Student: The target is an anti-anti-sigma factor from Propionibacteriales: MRDVEVVDRGSHEIVVFLRGDIDDAMEHDLRAALREIALLEEINDLDRVVVDARDVTTMGRAGLCFLLNLERYGEGRFEVDLSALSRPALRALERSHWHHLPVEA
The starting nanobody, numbered sequentially along its chain, is: QVQLVESGGGLVQAGGSLRLSCAASGRTDNIFLMGWFRQAPGKEREFVAVVIRLTGSTDYAHSVKGRFTISRDNAKNTVYLQMNSLKPEDTAVYYCAVEIIEYGSEGEVYWGQGTQVTVSS

This is the structural model for those sequences.
Amino acid sequence: MRDVEVVDRGSHEIVVFLRGDIDDAMEHDLRAALREIALLEEINDLDRVVVDARDVTTMGRAGLCFLLNLERYGEGRFEVDLSALSRPALRALERSHWHHLPVEA
Amino acid sequence: QVQLVESGGGLVQAGGSLRLSCAASGRTDNIFLMGWFRQAPGKEREFVAVVIRLTGSTDYAHSVKGRFTISRDNAKNTVYLQMNSLKPEDTAVYYCAVEIIEYGSEGEVYWGQGTQVTVSS
Repeated sequence: MRDVEVVDRGSHEIVVFLRGDIDDAMEHDLRAALREIALLEEINDLDRVVVDARDVTTMGRAGLCFLLNLERYGEGRFEVDLSALSRPALRALERSHWHHLPVEA
Repeated sequence: QVQLVESGGGLVQAGGSLRLSCAASGRTDNIFLMGWFRQAPGKEREFVAVVIRLTGSTDYAHSVKGRFTISRDNAKNTVYLQMNSLKPEDTAVYYCAVEIIEYGSEGEVYWGQGTQVTVSS
């Protein structure tokens, strides 16, 4: 299962639900979610976007890219709340692979 | 394309301090990681420190823990390395690096040109 859902809660707040395996197959849906948030912000002057990722089972590159784009778009516009993450989603955000980068020129 | 410009290197006596800076410009929107590597003459390039842009979480090579501190200023797309209690074995060219992620492609690592740090006895 994989899903992204944007819910307008009123009071200048949106919740974005991420569920299941957030992988590259979701790129189209994740781009669409960001566009929807941007339109809602233009119309309603959002204060806060909450990312609810408690039901994420894996977080791939597309999910990380979505979060980066959301954070970037929100600078100077709204607060992005990343406090509701599953353990797999949190691990993906904190995992570093730089210890293993190839030694090149 | 991302351009990285390091500064702050130089010659310092053992026990001293230096602060390195690296300013990123160009396509900086998707920077996921920022960090530092170093390469001493005749040795392979080795990891020094990294910070994750979204969370501010850091990690360090064992050899520099407690002496070096990485930080970032997201508004300026700049990463810093505060180096304290420097030792002659810290002598190396220090390279700034960033990892970019985008939809539908593998991450890409961009490297600065390096700044020399020399620690004398």

Tutor: All structures and binding effects here are computed estimates that experiments would have to confirm.

Student: What does Y103W do in the binder's CDR3?

Tutor: It is predicted to be neutral. Tyrosine lies against the target's helical residues E27, R31, A62 and C65. Tryptophan also reaches L30 and F66, but the wider contact brings no clear advantage, so the starting design stays.

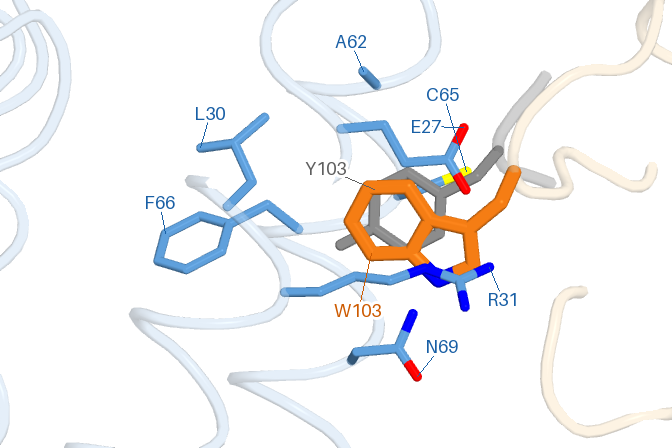
Y103W near target E27, R31 and C65, with the old side chain gray, the new one orange and target residues blue. Dashes in these pictures mark polar contacts in a single prediction; the description keeps to bonds found in a majority of the models.

Student: What about T28Q+I52L+A97K?

Tutor: The predicted effect is strongly negative, with no reliable binding arrangement. Binder T28 only grazes target R72, while I52 rests against target E94 and A97 against target W98. A long, charged lysine may not fit where alanine sits, though any of the three could be responsible.

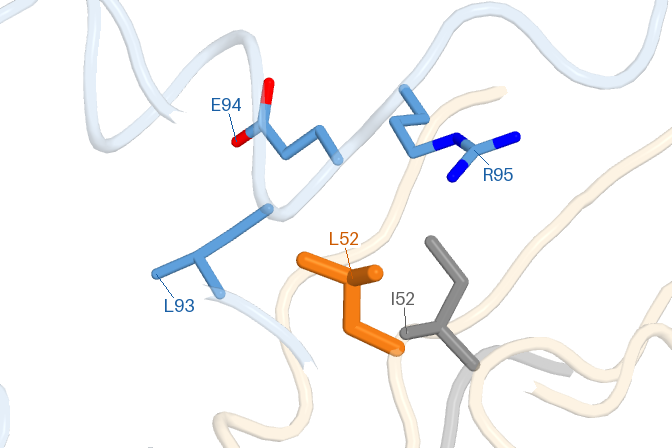
I52L with target L93, E94 and R95.

Student: And N30Y+I101K+G107S?

Tutor: This is a far poorer predicted binder, again without a dependable model of the complex. Binder N30 and G107 contribute little contact beforehand, but I101 sits against target R61, L64 and C65. Lysine would bring a positive charge to a partly hydrophobic patch beside an arginine, a plausible but unisolated cause.

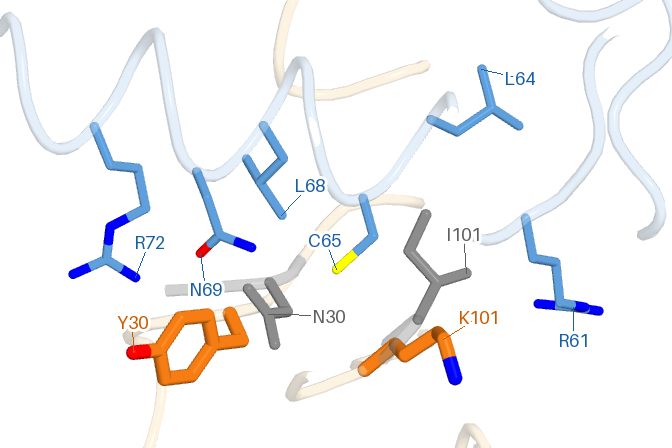
I101K and N30Y with target R61, L64, C65, L68 and N69.

Student: How does D29F+L33K+T55I fare?

Tutor: Predicted affinity is higher, making this the best design so far. In CDR1, F29 trades a salt bridge with target R72 for packing against it. K33 keeps leucine's contact with target W98 and adds a hydrogen bond to the backbone of target R95. In CDR2, I55 settles against target L93 and E94, where threonine hardly reaches, and binder S57 gains a hydrogen bond to E94. The credit cannot be divided among the changes.

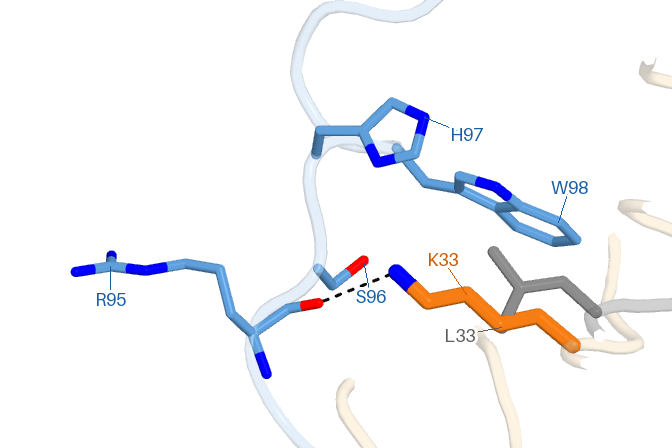
L33K with target R95, S96, H97 and W98.

Student: With those carried forward, what does A97H do?

Tutor: It is predicted to be deleterious. Histidine loses alanine's contact with target W98, binder framework residues F37 and F47 lose theirs too, and binder K33 gives up its backbone hydrogen bond. I infer that a larger side chain here disturbs the pocket holding the tryptophan.

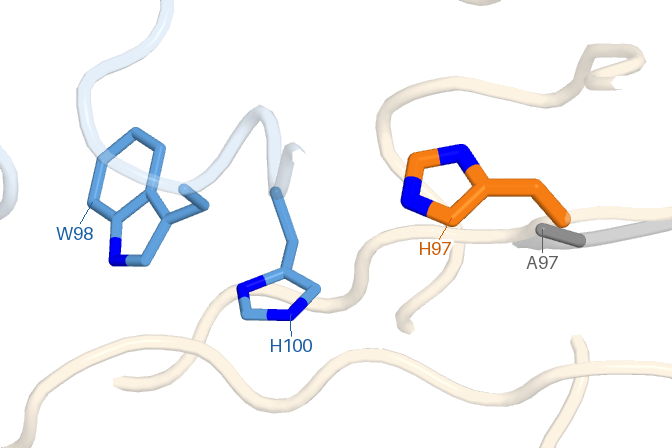
A97H with target W98 and H100.

Student: What happens with S57N+I101F+E102D?

Tutor: The combination is expected to reduce affinity. N57 keeps the hydrogen bond to target E94 but loses serine's packing. F101 touches target R61 and L64, giving up isoleucine's contacts with C65 and L68, while position 102 stays peripheral. Poorer packing at 57 or 101 could account for it.

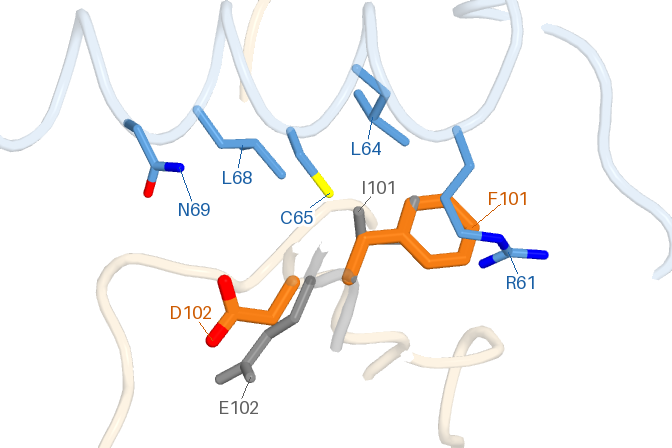
I101F and E102D with target R61, L64, C65, L68 and N69.

Student: And F29L?

Tutor: The predicted effect is positive, and the change is kept. Leucine only brushes target R72, which phenylalanine lies against. However, the neighbouring binder residue N30 now meets target L68 and hydrogen-bonds to N69 and R72. The smaller side chain may let CDR1 settle more favorably.

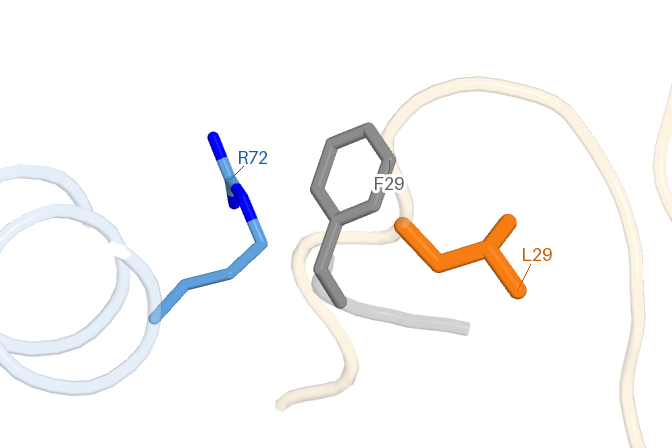
F29L with target R72.

Student: What comes of I52Y+R53G+G104A?

Tutor: Predicted affinity is much lower. Y52 gains a hydrogen bond to the backbone of target E94 and contacts with E94, R95 and S96. But G53 forfeits arginine's salt bridges with target E71 and E75, and binder E106 loses its bridge with target R61. A104 remains marginal. Tyrosine's bulk or glycine's flexibility might distort CDR2.

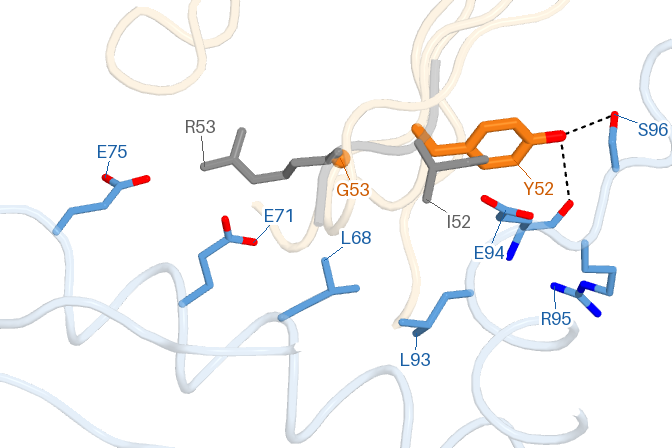
I52Y and R53G with target E71, E75, E94, R95 and S96.

Student: What about I101F by itself?

Tutor: It gives a poorer predicted binder. Both side chains touch target R61, L64, C65 and L68, and binder Y103 even gains a hydrogen bond to the backbone of target F66. The contacts don't explain the decline; perhaps a flat, rigid ring suits this patch less than a branched aliphatic chain.

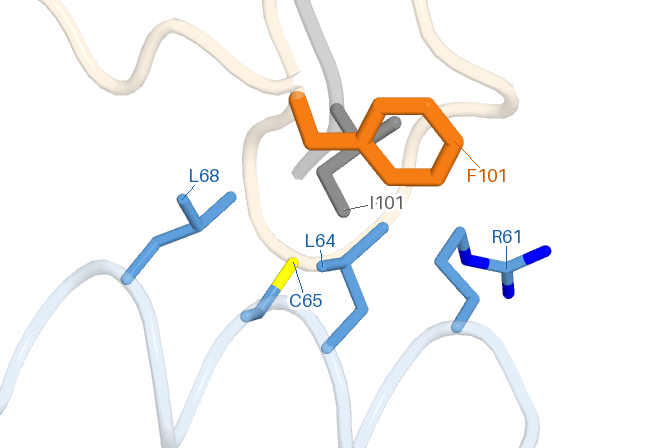
I101F with target R61, L64, C65 and L68.

Student: How about I55D+Y103S+V109A?

Tutor: These are predicted to be highly deleterious, and no trustworthy arrangement emerges. Aspartate replaces a hydrophobic contact with a like charge near target E94. Serine removes the ring lying against target E27, R31, A62 and C65, and alanine shortens the side chain touching target L101. All three could contribute.

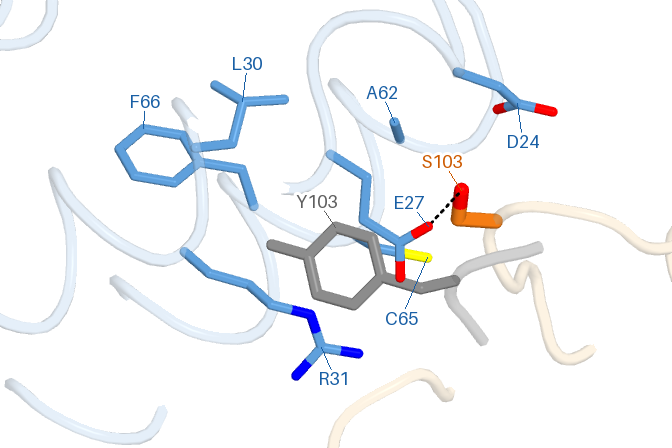
Y103S with target E27, R31, A62 and C65.

Student: What does Y103K do?

Tutor: It is expected to reduce affinity. Lysine might in principle pair with target E27, yet it holds no lasting contact, and all of tyrosine's packing disappears. This site seems to prefer a broad ring to a flexible, charged chain.

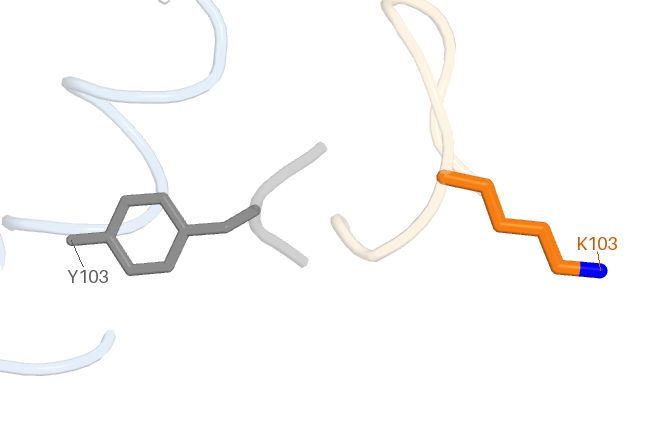
Y103K, with the old binder laid onto the new pose and no target residue near enough to draw.

Student: And R53Y?

Tutor: Predicted affinity is about the same, so arginine stays. Tyrosine gives up the salt bridges with target E71 and E75, and binder S57 loses its hold on target E94. Those bridges appear dispensable, so their loss alone probably doesn't explain the earlier trial containing R53G.

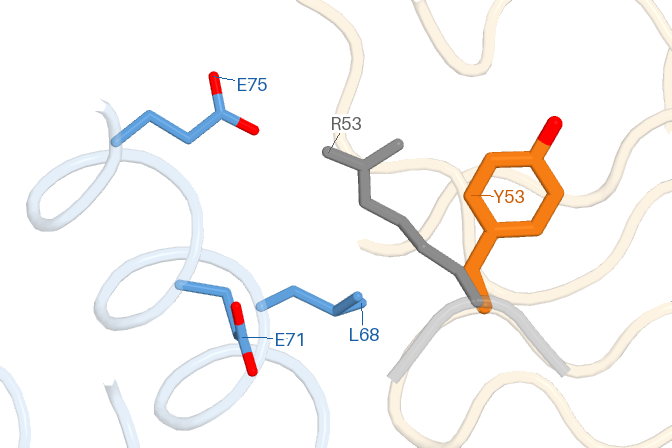
R53Y with target L68, E71 and E75.

Student: What is the effect of F32L+I101L+Y103W?

Tutor: This is a better predicted binder and becomes the best design so far. Binder position 32 moves from target L64 and L93 to L68. Leucine at 101 keeps isoleucine's partners. W103 retains tyrosine's contacts and adds target L30, L34, F66 and N69, though binder N30 loses its bond to N69. That broad coverage may help, but Y103W alone is neutral in the starting design, so the gain belongs to the combination.

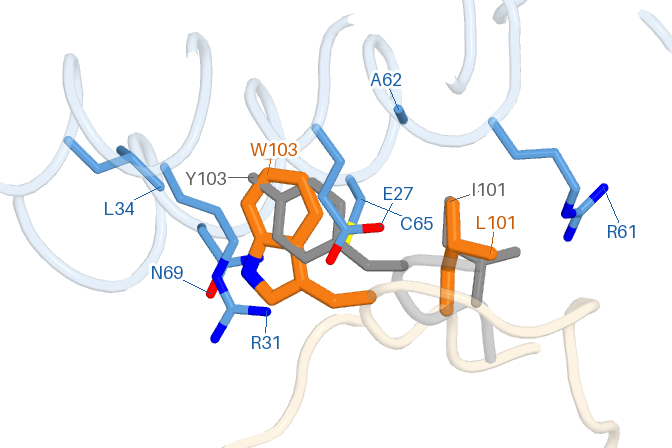
Y103W and I101L with target E27, R31, L34, R61, C65 and N69.

Student: Building on that, what about R53S+L54I+I55H?

Tutor: The predicted effect is negative. Position 53 has little contact to lose by now. I54 keeps target L67 and L68 but exchanges E71 and L82 for L93, while H55 keeps L93 and swaps E94 for L90. Binder I52 and S57 also loosen their grip on target E94, suggesting that CDR2 fits less well overall.

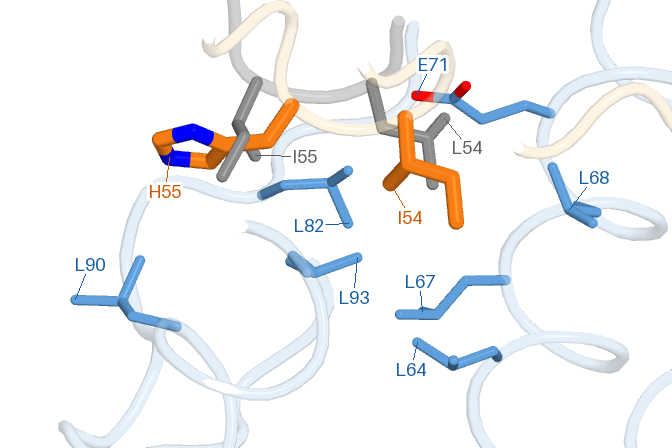
L54I and I55H with target L67, L68, E71, L82, L90 and L93.

Student: And L32N+V50I+S57G?

Tutor: Predicted affinity is lower. N32 still meets target L68, although its polar amide is a less natural partner, and I50 still meets target W98. G57 loses the hydrogen bond and packing with target E94, and binder E99 lets go of target W98. Either loss could matter.

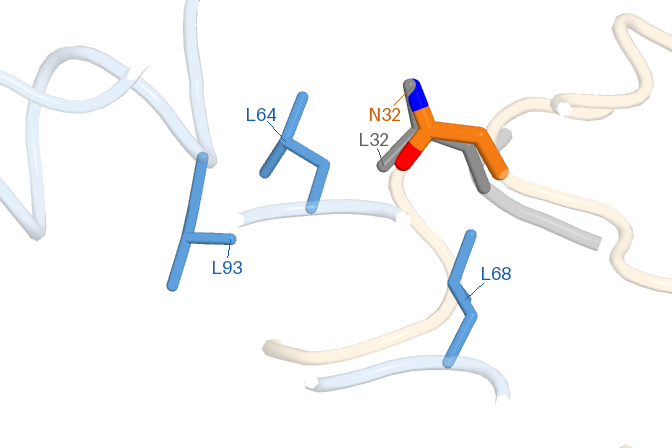
L32N with target L64, L68 and L93.

Student: How does K33A+S57R+W103Y compare?

Tutor: It is predicted to be neutral and is not adopted. A33 keeps target W98 but loses the bond to target R95, and Y103 covers less surface than tryptophan. Meanwhile, R57 forms a salt bridge with target E94, and binder L32 and I52 reach R95. Gains and losses may cancel.

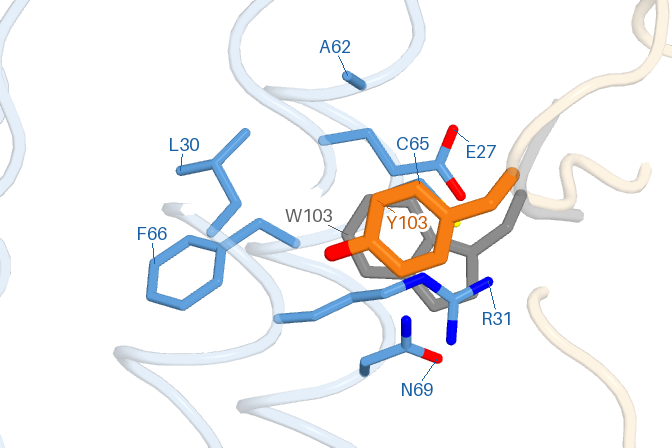
W103Y with target E27, L30, R31, C65, F66 and N69.

Student: What about G35Y+E99Q+L101I?

Tutor: Affinity is expected to fall. Y35 only skims target S96 and P102, Q99 loses glutamate's hydrogen bond to target W98, and I101 no longer reaches target R61. Binder K33 and F37 also lose contact with W98, so disruption around that tryptophan is a likely explanation.

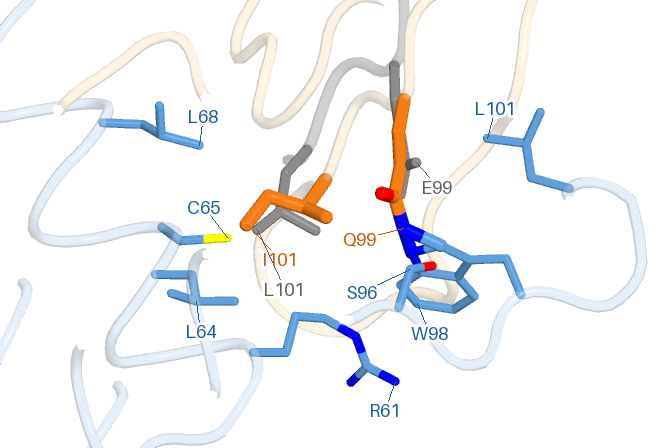
L101I and E99Q with target R61, L64, C65, L68, S96 and W98.

Student: And S105K?

Tutor: The predicted effect is negligible, so serine stays. Both side chains barely reach target R61, although binder W103 loses contact with target N69. This position probably lies too far out for the added charge to matter.

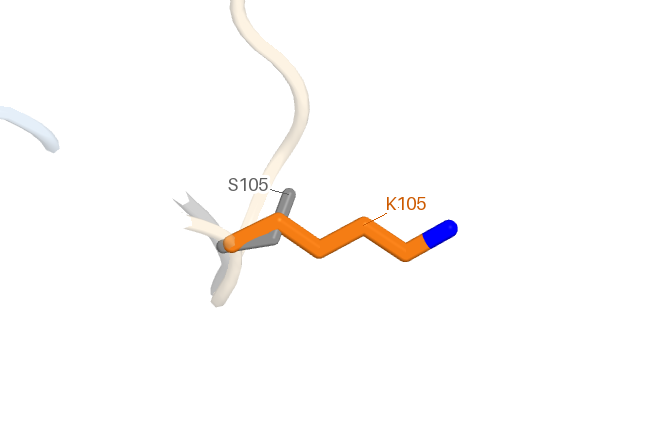
S105K, with no target residue near enough to draw.

Student: What does V50M+R53K+W103M do?

Tutor: It makes a poorer predicted binder. M50 still touches target W98, and K53 gains a salt bridge with target E75. M103, however, keeps only target E27, R31 and C65, losing L30, L34, A62, F66 and N69. Removing the ring may be the main cost, consistent with Y103K.

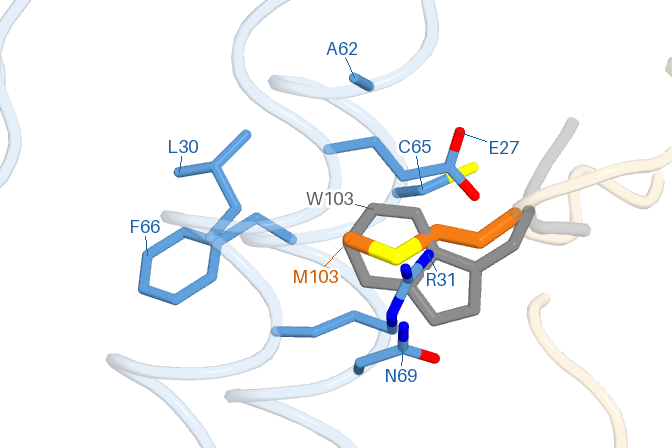
W103M with target E27, L30, R31, A62, C65 and F66.

Student: Which design is best overall?

Tutor: The one carrying D29L+F32L+L33K+T55I+I101L+Y103W, a far better predicted binder than the start, with a confidently modelled interface: QVQLVESGGGLVQAGGSLRLSCAASGRTLNILKMGWFRQAPGKEREFVAVVIRLIGSTDYAHSVKGRFTISRDNAKNTVYLQMNSLKPEDTAVYYCAVEILEWGSEGEVYWGQGTQVTVSS

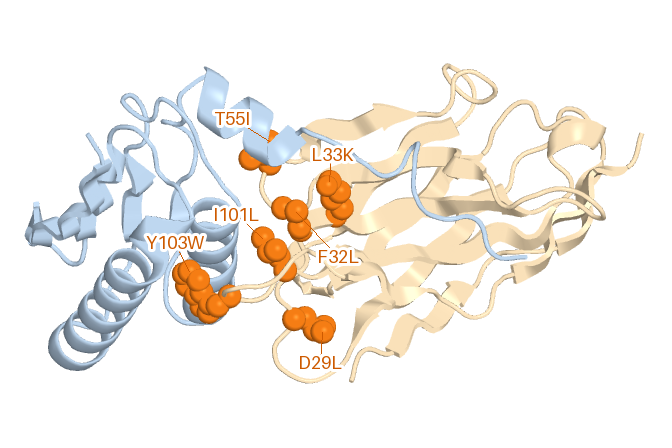
The whole final complex, with the target pale blue, the binder pale orange and side chains differing from the start as orange spheres.

Student: So what does this target want from a binder?

Tutor: The predictions favor an undisturbed pocket for target W98, formed by binder K33, F37, F47, V50 and E99, with a small alanine at 97. On the target's helices, they favor an aromatic ring at binder 103, tryptophan or tyrosine, and leucine or isoleucine at 101 against target R61, L64, C65 and L68. In CDR2, the best design places hydrophobic L54 against target L67 and L68, I52 and I55 against target L93 and E94, and a polar partner for E94 at 57. In CDR1, leucine does better than phenylalanine at 29, apparently helping N30 engage the target.

Binder positions 53 and 105 tolerate some variation, and extra contacts or salt bridges do not guarantee higher predicted affinity. The predictions argue against bulk at 97, phenylalanine at 101 and losing the ring at 103. Less certainly, since these changes come only in combinations, they also discourage charge at 55 or 101.